A nanobody against a FeoA domain protein

The surface we are looking at is a patch of helices, strands and loops on a FeoA domain protein from Chloracidobacterium, and a nanobody covers it. Every structure and outcome here is a model's prediction, with nothing measured at the bench.

Here is the target: MKRWLAALRPSSATSATPQTLADVPAGERVRVRRLLDMDGAETLRERGLCETSEVRVIADGDPLVCSVLGVRMTLNRHTAQGILVERLP

And here is the starting binder: QVQLQESGGGLVQPGGSLRLSCSASGSFSFILLGGWYRQALGKQRELVANIGSRGSTNYIDSVKGRFTISRDNAKNMVYLQMNSLKPEDTAVYFCNAVVLYPDSDWDYEKYWGQGTQVTVSS

Folding the sequences together gives this model.
């Protein structure tokens, strides 16, 4: 983690830590950066869950509930672990 | 390049426990997901459990309540505690890691260990 390059980071608590949608607390807004290679990824893109999309996590349990383009979606945890995100300011 | 090495497999009686460990070494940015898969003789490899960088977990139904996945980010370790083992848990267990490269347009690569045999037999 810390050794490469972003190894500029002496602290373990960094904003550079990547996370999946399944790791995002309820109430947080994130931007989709990548859908990992998984079954159903193209269907997620067709439903608006694609790279650059803004997503708000509504409920962070099992299942995860999020909002994309004002539409609520329910995702199982496995699917949410396939969606790479970064936090919005 | 990342190398994954499993340990902790072996022979155990039904009802017993084993703890699998997976050590990641090499040149890598960030382990996004750590996971354990298994492949029984004559069957396809299946997910057992995985864990995200901030601790989100997922298990298949057949192991819920018996297996616990955990990770130690400081040591680049992923663990699978297997309790109440049954003969149907007999398989080769493979560690898997999804490594992310944020500075390379959020590219990722998947890596696999060579596997460790778990045999549950009376």
């Amino acid at each position: 983690m810390k050794r490469w390059l972003a190894a500029l980071r002496p602290s373990s608590a960094t904003s550079a830590t990547p996370q999946t949608l399944a790791d995002v607390p309820a109430g947080e807004r994130v931007r989709v950066r990548r859908l990992l290679d998984m079954d159903g990824a193209e269907t997620l893109r067709e439903r608006g869950l694609c790279e650059t999309s803004e997503v708000r996590v509504i409920a962070d349990g099992d299942p995860l509930v999020c909002s994309v383009l004002g539409v609520r979606m329910t995702l199982n945890r496995h699917t949410a672990q396939g969606i790479l995100v970064e936090r919005l300011p | 390049q990342v190398q994954l090495q499993e340990s902790g497999g072996g022979l155990v009686q039904p009802g017993g426990s084993l703890r699998l460990s997976c050590s990641a070494s090499g040149s890598f940015s960030f382990i996004l997901l750590g996971g354990w898969y298994r492949q029984a003789l004559g069957k396809q490899r299946e997910l057992v459990a995985n864990i995200g960088s901030r601790g989100s977990t997922n298990y298949i139904d057949s192991v819920k309540g018996r297996f616990t996945i955990s990770r130690d980010n400081a040591k680049n370790m992923v663990y699978l505690q297997m309790n109440s083992l049954k003969p149907e848990d007999t398989a080769v267990y493979f560690c898997n890691a999804v490594v992310l490269y944020p500075d390379s347009d959020w590219d990722y690569e998947k890596y696999w260990g060579q596997g460790t045999q778990v045999t549950v037999s009376s």

Numbering runs sequentially along each chain, without an antibody scheme. The binder's CDR1 lies against the target's Pro18 and Thr20, CDR2 faces the helical residues Asp23, Arg77, His78 and Gln81, and CDR3 reaches over Arg34, Leu36 and Leu84. Each mutant is made from the current lead, initially the starting binder, and compared with it.

1. Here Gly55Thr is predicted to keep binding steady. This CDR2 position only grazes the target's Asp23, with or without a side chain. The binder's Arg54 loses its packing on the target's Gln19, at no evident cost.

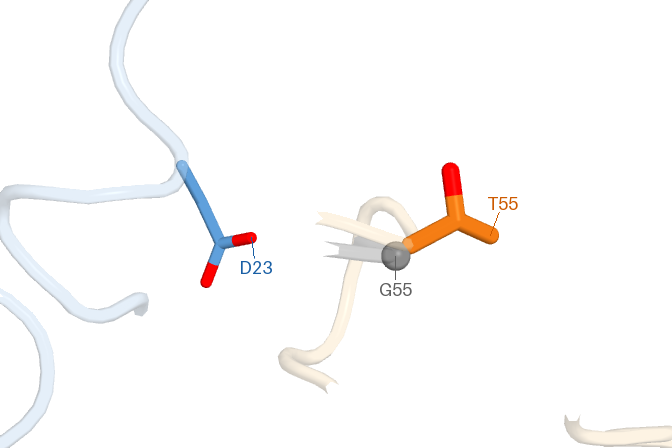
Gly55Thr beside Asp23, with the old side chain gray, the new one orange and target residues blue, as in all the close-ups. These views use one predicted model apiece and draw its polar contacts as dashes; some don't hold up in repeat predictions, and the text doesn't count them.

2. The model suggests that Leu33Val leaves affinity where it was. In CDR1, leucine rests on the target's Thr20 and Gln81, while the shorter valine hardly reaches them. That packing apparently contributes little.

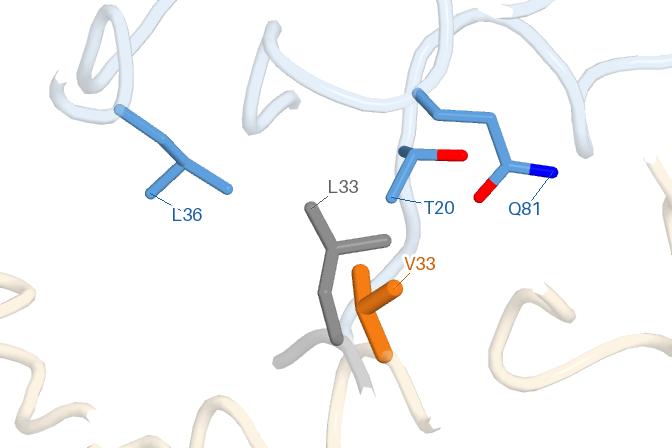
Leu33Val with the target's Thr20, Leu36 and Gln81.

3. Asn58His in the binder is likely on par with the current lead. Both side chains lie against the target's His78, so the larger ring brings no new partner to this part of CDR2.

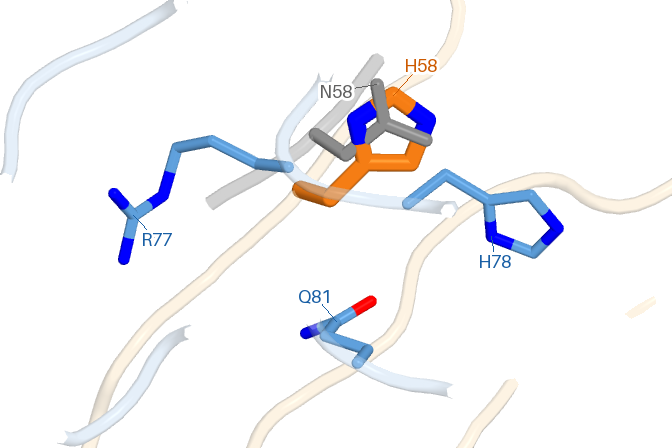
Asn58His with the target's Arg77, His78 and Gln81.

4. With Gly52Asp, the modelled hold on the target is neither tighter nor looser. Glycine skims the target's Asp23 and Gln81, whereas aspartate brings a negative charge close to Asp23. Backbone hydrogen bonds from the binder's Ser56 and Thr57 to the target's Asp23 and Arg77 disappear, as does the binder's Leu33 packing on Gln81. We might expect a penalty, and the contacts don't explain its absence.

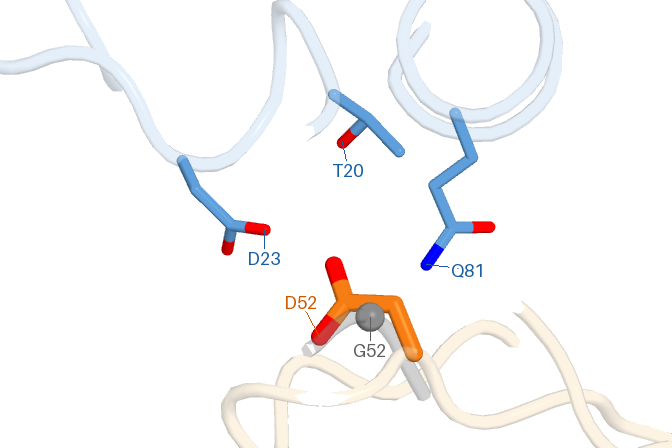
Gly52Asp with the target's Thr20, Asp23 and Gln81.

5. Phe30Asn, we note, leaves predicted affinity as is. The CDR1 phenylalanine lies on the target's Trp4 and Pro18, and asparagine keeps only Pro18. The aromatic contact with Trp4 seems dispensable.

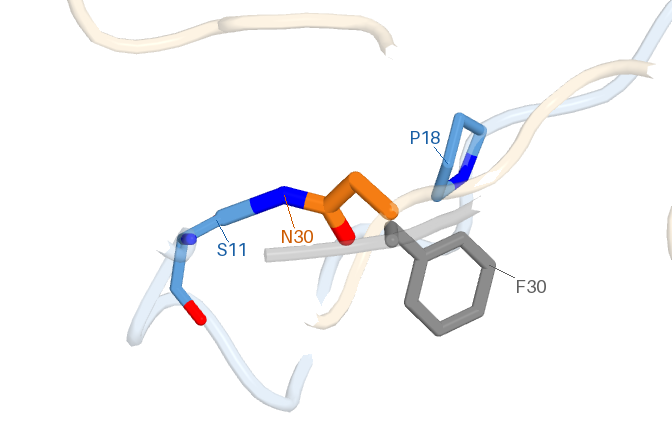
Phe30Asn with the target's Ser11 and Pro18, the old binder laid onto the new pose.

6. Judged against the current lead, Thr57Gln brings no change in computed binding. This CDR2 residue hydrogen-bonds to the target's Arg77 through its backbone, which glutamine does just as threonine does.

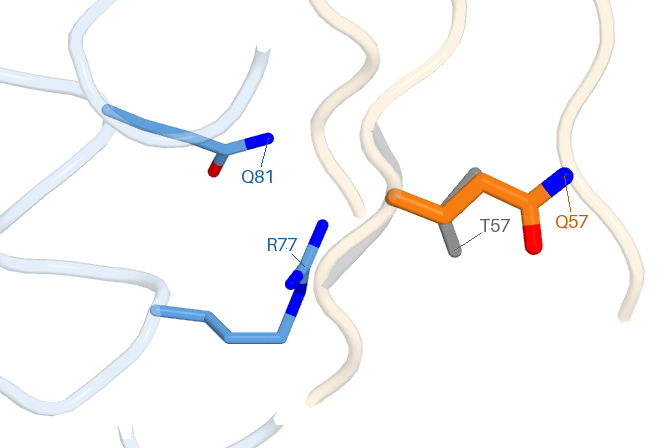
Thr57Gln with the target's Arg77 and Gln81.

7. Here Ser29Arg holds predicted binding level. In CDR1, a light touch on the target's Trp4 becomes a light touch on Ala13, Thr17 and Pro18, and the pose shifts. The binder's backbone from Ser53 to Gly55 gains hydrogen bonds to the target's Asp23, while CDR3 loses contacts with the target's Arg34 and Leu84. Gains and losses may cancel.

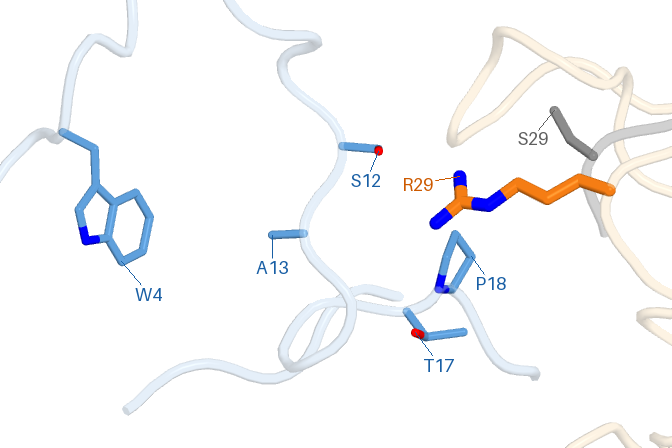
Ser29Arg with the target's Trp4, Ala13, Thr17 and Pro18.

8. The model suggests that Asp107Gln leaves affinity unchanged. A CDR3 salt bridge to the target's Arg34 dwindles to a glancing contact, and the binder's Leu100 leaves the target's Leu84. Meanwhile the binder's Ser53 and Arg54 gain backbone hydrogen bonds to the target's Asp23. Either these compensate or the salt bridge is worth little.

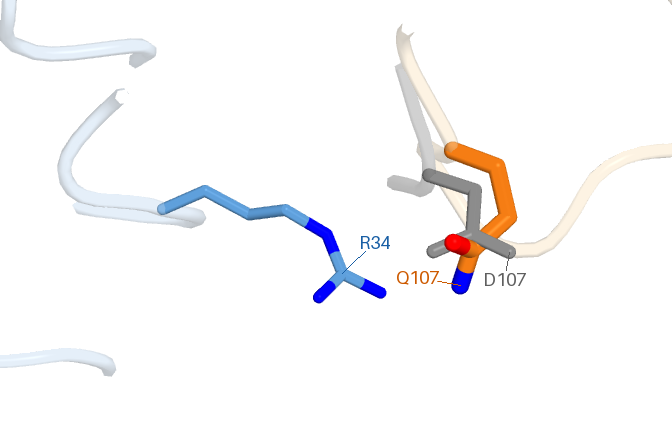
Asp107Gln with the target's Arg34.

9. Ile51Phe likely makes a poorer binder than the current lead. Isoleucine only brushes the target's Gln81, and the model cannot place the mutant with confidence, so we have no new contacts to read. Position 51 usually points into a nanobody's core, where a bulky ring could disturb CDR2. We keep isoleucine.

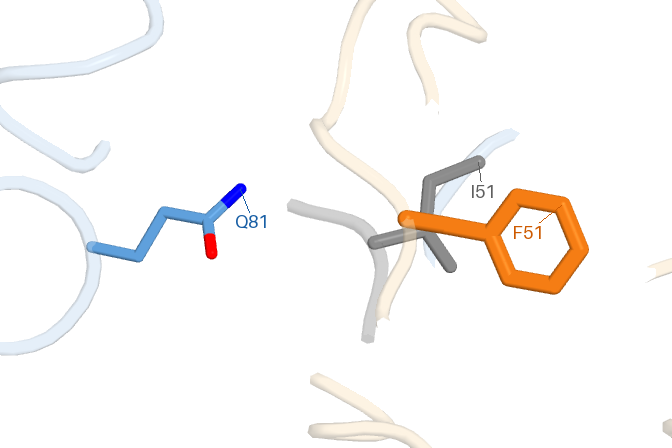
Ile51Phe with the target's Gln81.

10. With Gly52Ser, the modelled hold on the target is tighter. Where glycine offers almost nothing, serine hydrogen-bonds to the target's Asp23. The binder's Ser56 trades its bonds to Asp23 for one to the target's Arg77, and the binder's Thr57 loses its backbone bond to Arg77. A small, neutral donor plausibly suits the carboxylate in a way that aspartate cannot. This mutant becomes the current lead.

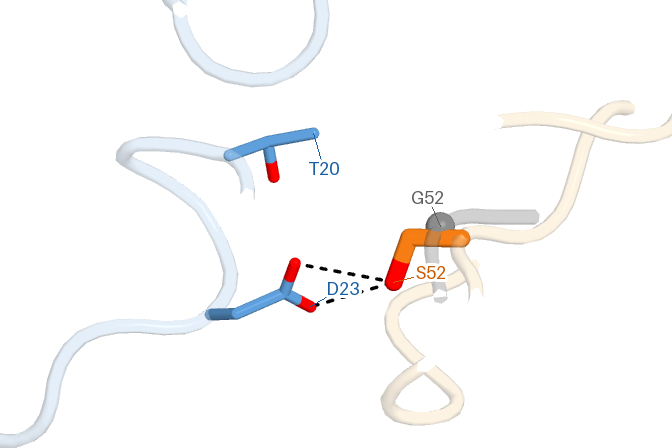
Gly52Ser with the target's Thr20 and Asp23.

11. Tyr108Glu, we note, sharply weakens predicted affinity. This CDR3 tyrosine lies across the target's Arg34 and Leu36 and hydrogen-bonds to the backbone of Asp37. With glutamate, no reliable pose emerges. The likely reason is that we lose a broad packing surface and put a charge near a leucine and an aspartate. Tyrosine stays.

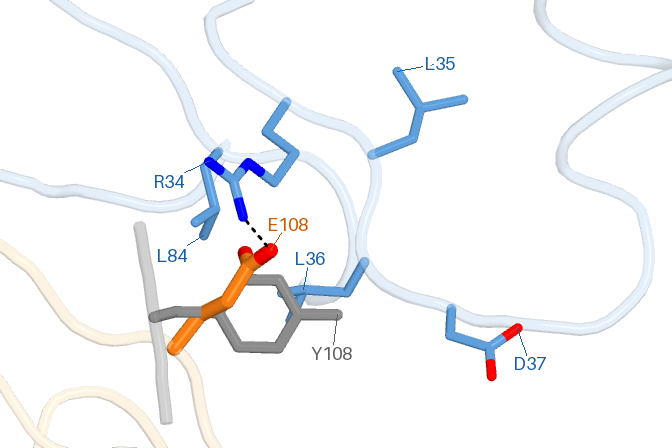
Tyr108Glu with the target's Arg34, Leu36, Asp37 and Leu84.

12. Judged against the current lead, Asn58Ser confers greatly improved binding in the model. Asparagine rests only on the target's His78, while serine also packs against Arg77 and hydrogen-bonds to Gln81. The binder's Asn50 switches its hydrogen bond from Gln81 to His78. Since histidine gains nothing here, small size is probably what lets serine settle against this helix. We carry it forward alongside Ser52.

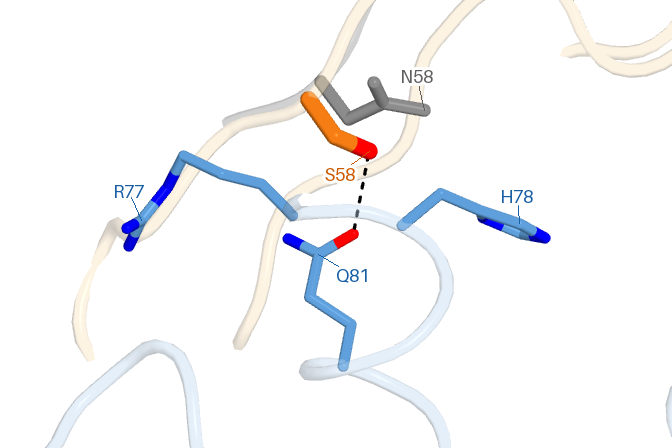
Asn58Ser with the target's Arg77, His78 and Gln81.

13. Here Phe30Pro is predicted to keep binding steady. In the current lead, phenylalanine lies on the target's Thr17 and Pro18, and proline makes no lasting contact at all. Again, this CDR1 position seems to carry little load.

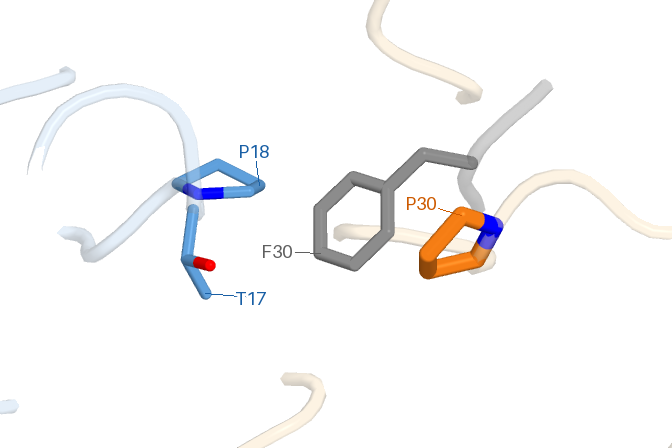
Phe30Pro with the target's Thr17 and Pro18.

14. The model suggests that Phe30Ser leaves affinity about where it was. Serine also lets go of the target's Thr17 and Pro18, and the pose shifts. The binder's Trp106 picks up the target's Glu86, while the binder's Asn50 loses its bond to the target's His78.

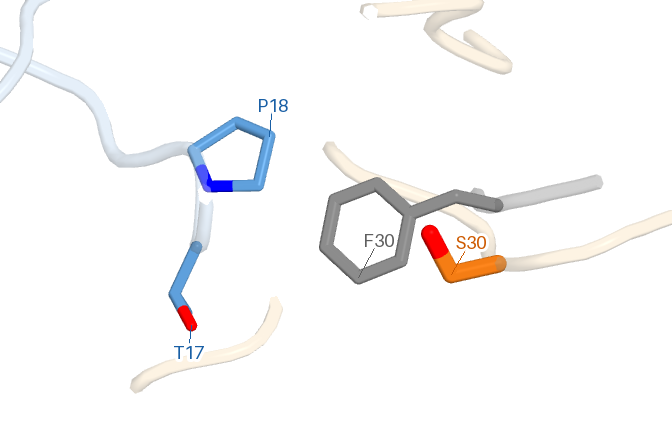
Phe30Ser with the target's Thr17 and Pro18.

15. Leu33Gln likely makes a poorer binder than the current lead. Glutamine keeps leucine's packing on the target's Gln81 and adds a hydrogen bond to its backbone. The binder's Asn50 packs on the target's His78 and Gln81, but its hydrogen bond returns from His78 to Gln81. So why the decline? The contacts don't settle it, but since valine is tolerated in the starting binder, the cost may lie in shielding a polar amide from water. Leucine stays.

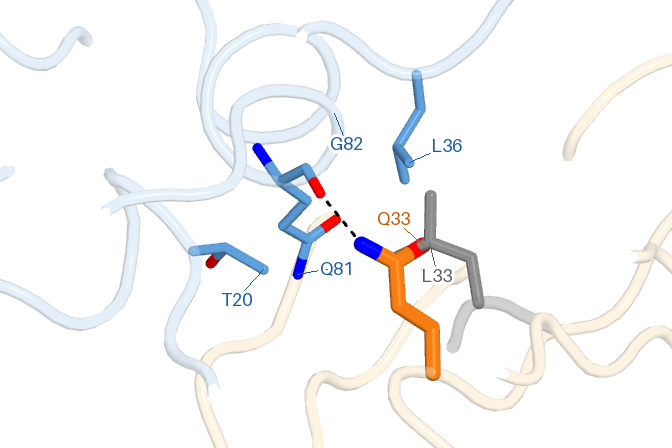
Leu33Gln with the target's Thr20, Leu36, Gln81 and Gly82.

16. With Phe30Met, the modelled hold is neither tighter nor looser. Methionine keeps the target's Thr17 but loses Pro18, and the binder's Trp106 also reaches Thr17. A flexible, oily side chain serves about as well as the ring.

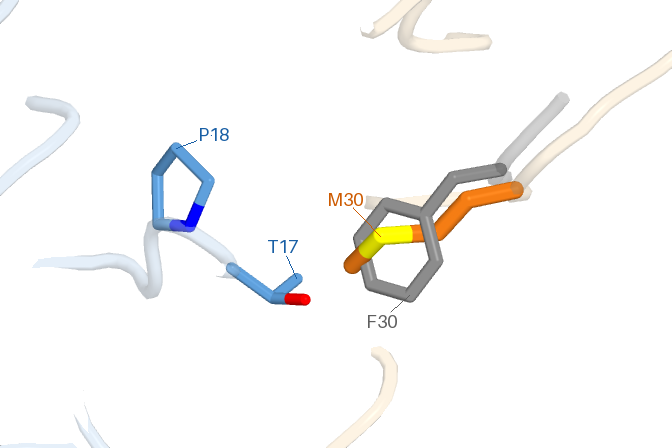
Phe30Met with the target's Thr17 and Pro18.

17. Asp107Tyr, we note, leaves predicted affinity as is. The salt bridge to the target's Arg34 goes, tyrosine finds no stable partner, and the binder's Trp106 gains packing on the target's Glu86. Together with the glutamine mutant, this suggests the bridge is optional.

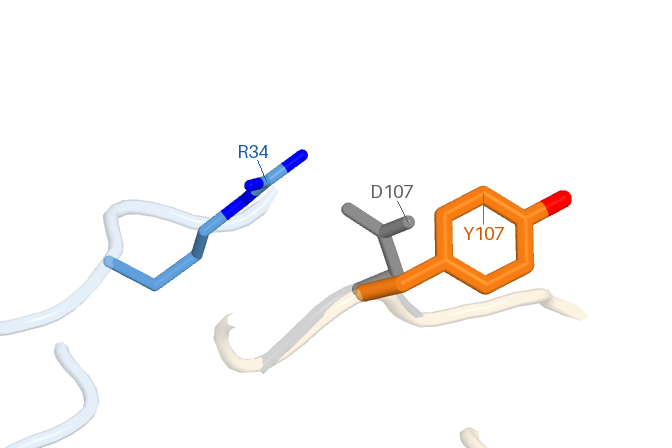
Asp107Tyr with the target's Arg34.

18. Judged against the current lead, Arg54Asp confers diminished binding in the model. This CDR2 arginine packs on the target's Gln19 and Asp23, though near the like-charged Arg87. Aspartate hydrogen-bonds to Gln19 but presses its own charge against Asp23, and the binder's Ser56 swaps its bond to the target's Arg77 for one to Asp23. Repulsion may be responsible, although aspartate at binder position 52 shows no such cost. Arginine stays.

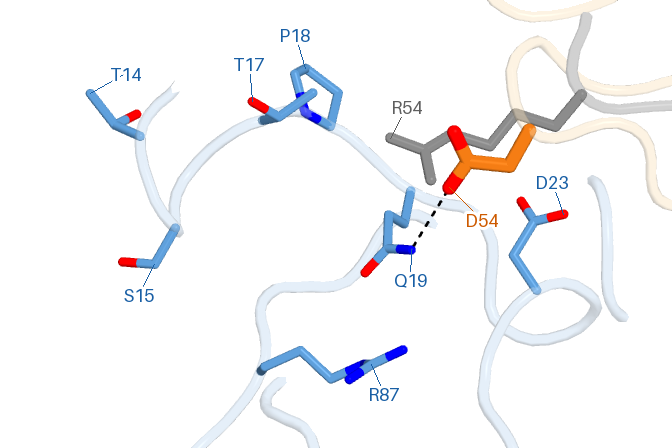
Arg54Asp with the target's Gln19, Asp23 and Arg87.

Our best design, then, is Gly52Ser + Asn58Ser. It is predicted to bind far better than the starting binder, with moderate confidence in the modelled interface.

Its sequence is: QVQLQESGGGLVQPGGSLRLSCSASGSFSFILLGGWYRQALGKQRELVANISSRGSTSYIDSVKGRFTISRDNAKNMVYLQMNSLKPEDTAVYFCNAVVLYPDSDWDYEKYWGQGTQVTVSS

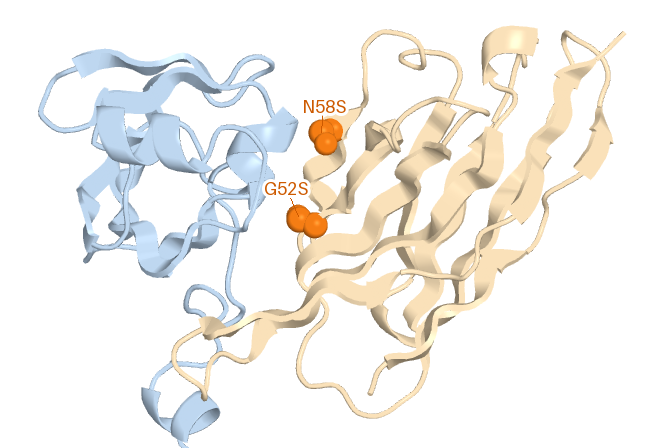
The final complex, with the target pale blue, the binder pale orange and the Gly52Ser + Asn58Ser side chains as orange spheres.

So what does this target want? The predictions favor small hydrogen-bonding side chains in CDR2: Ser52 facing the target's Asp23, and Ser58 against the target's Arg77, His78 and Gln81. In CDR3 they favor keeping the aromatic Tyr108 over the target's Arg34 and Leu36. The binder's Leu32, Leu100 and Trp106 pack around the target's Leu84, but no mutant tests them.

The predictions also favor a nonpolar side chain at binder position 33, isoleucine at 51 and arginine at 54. Binder positions 30 and 107 accept varied replacements, and 29, 55 and 57 each tolerate the one tried. The edits to avoid are glutamate at 108 above all, then phenylalanine at 51, glutamine at 33 and aspartate at 54. The last two each gain a hydrogen bond and are still predicted to bind more weakly, so a new bond has to be weighed against the surroundings it lands in.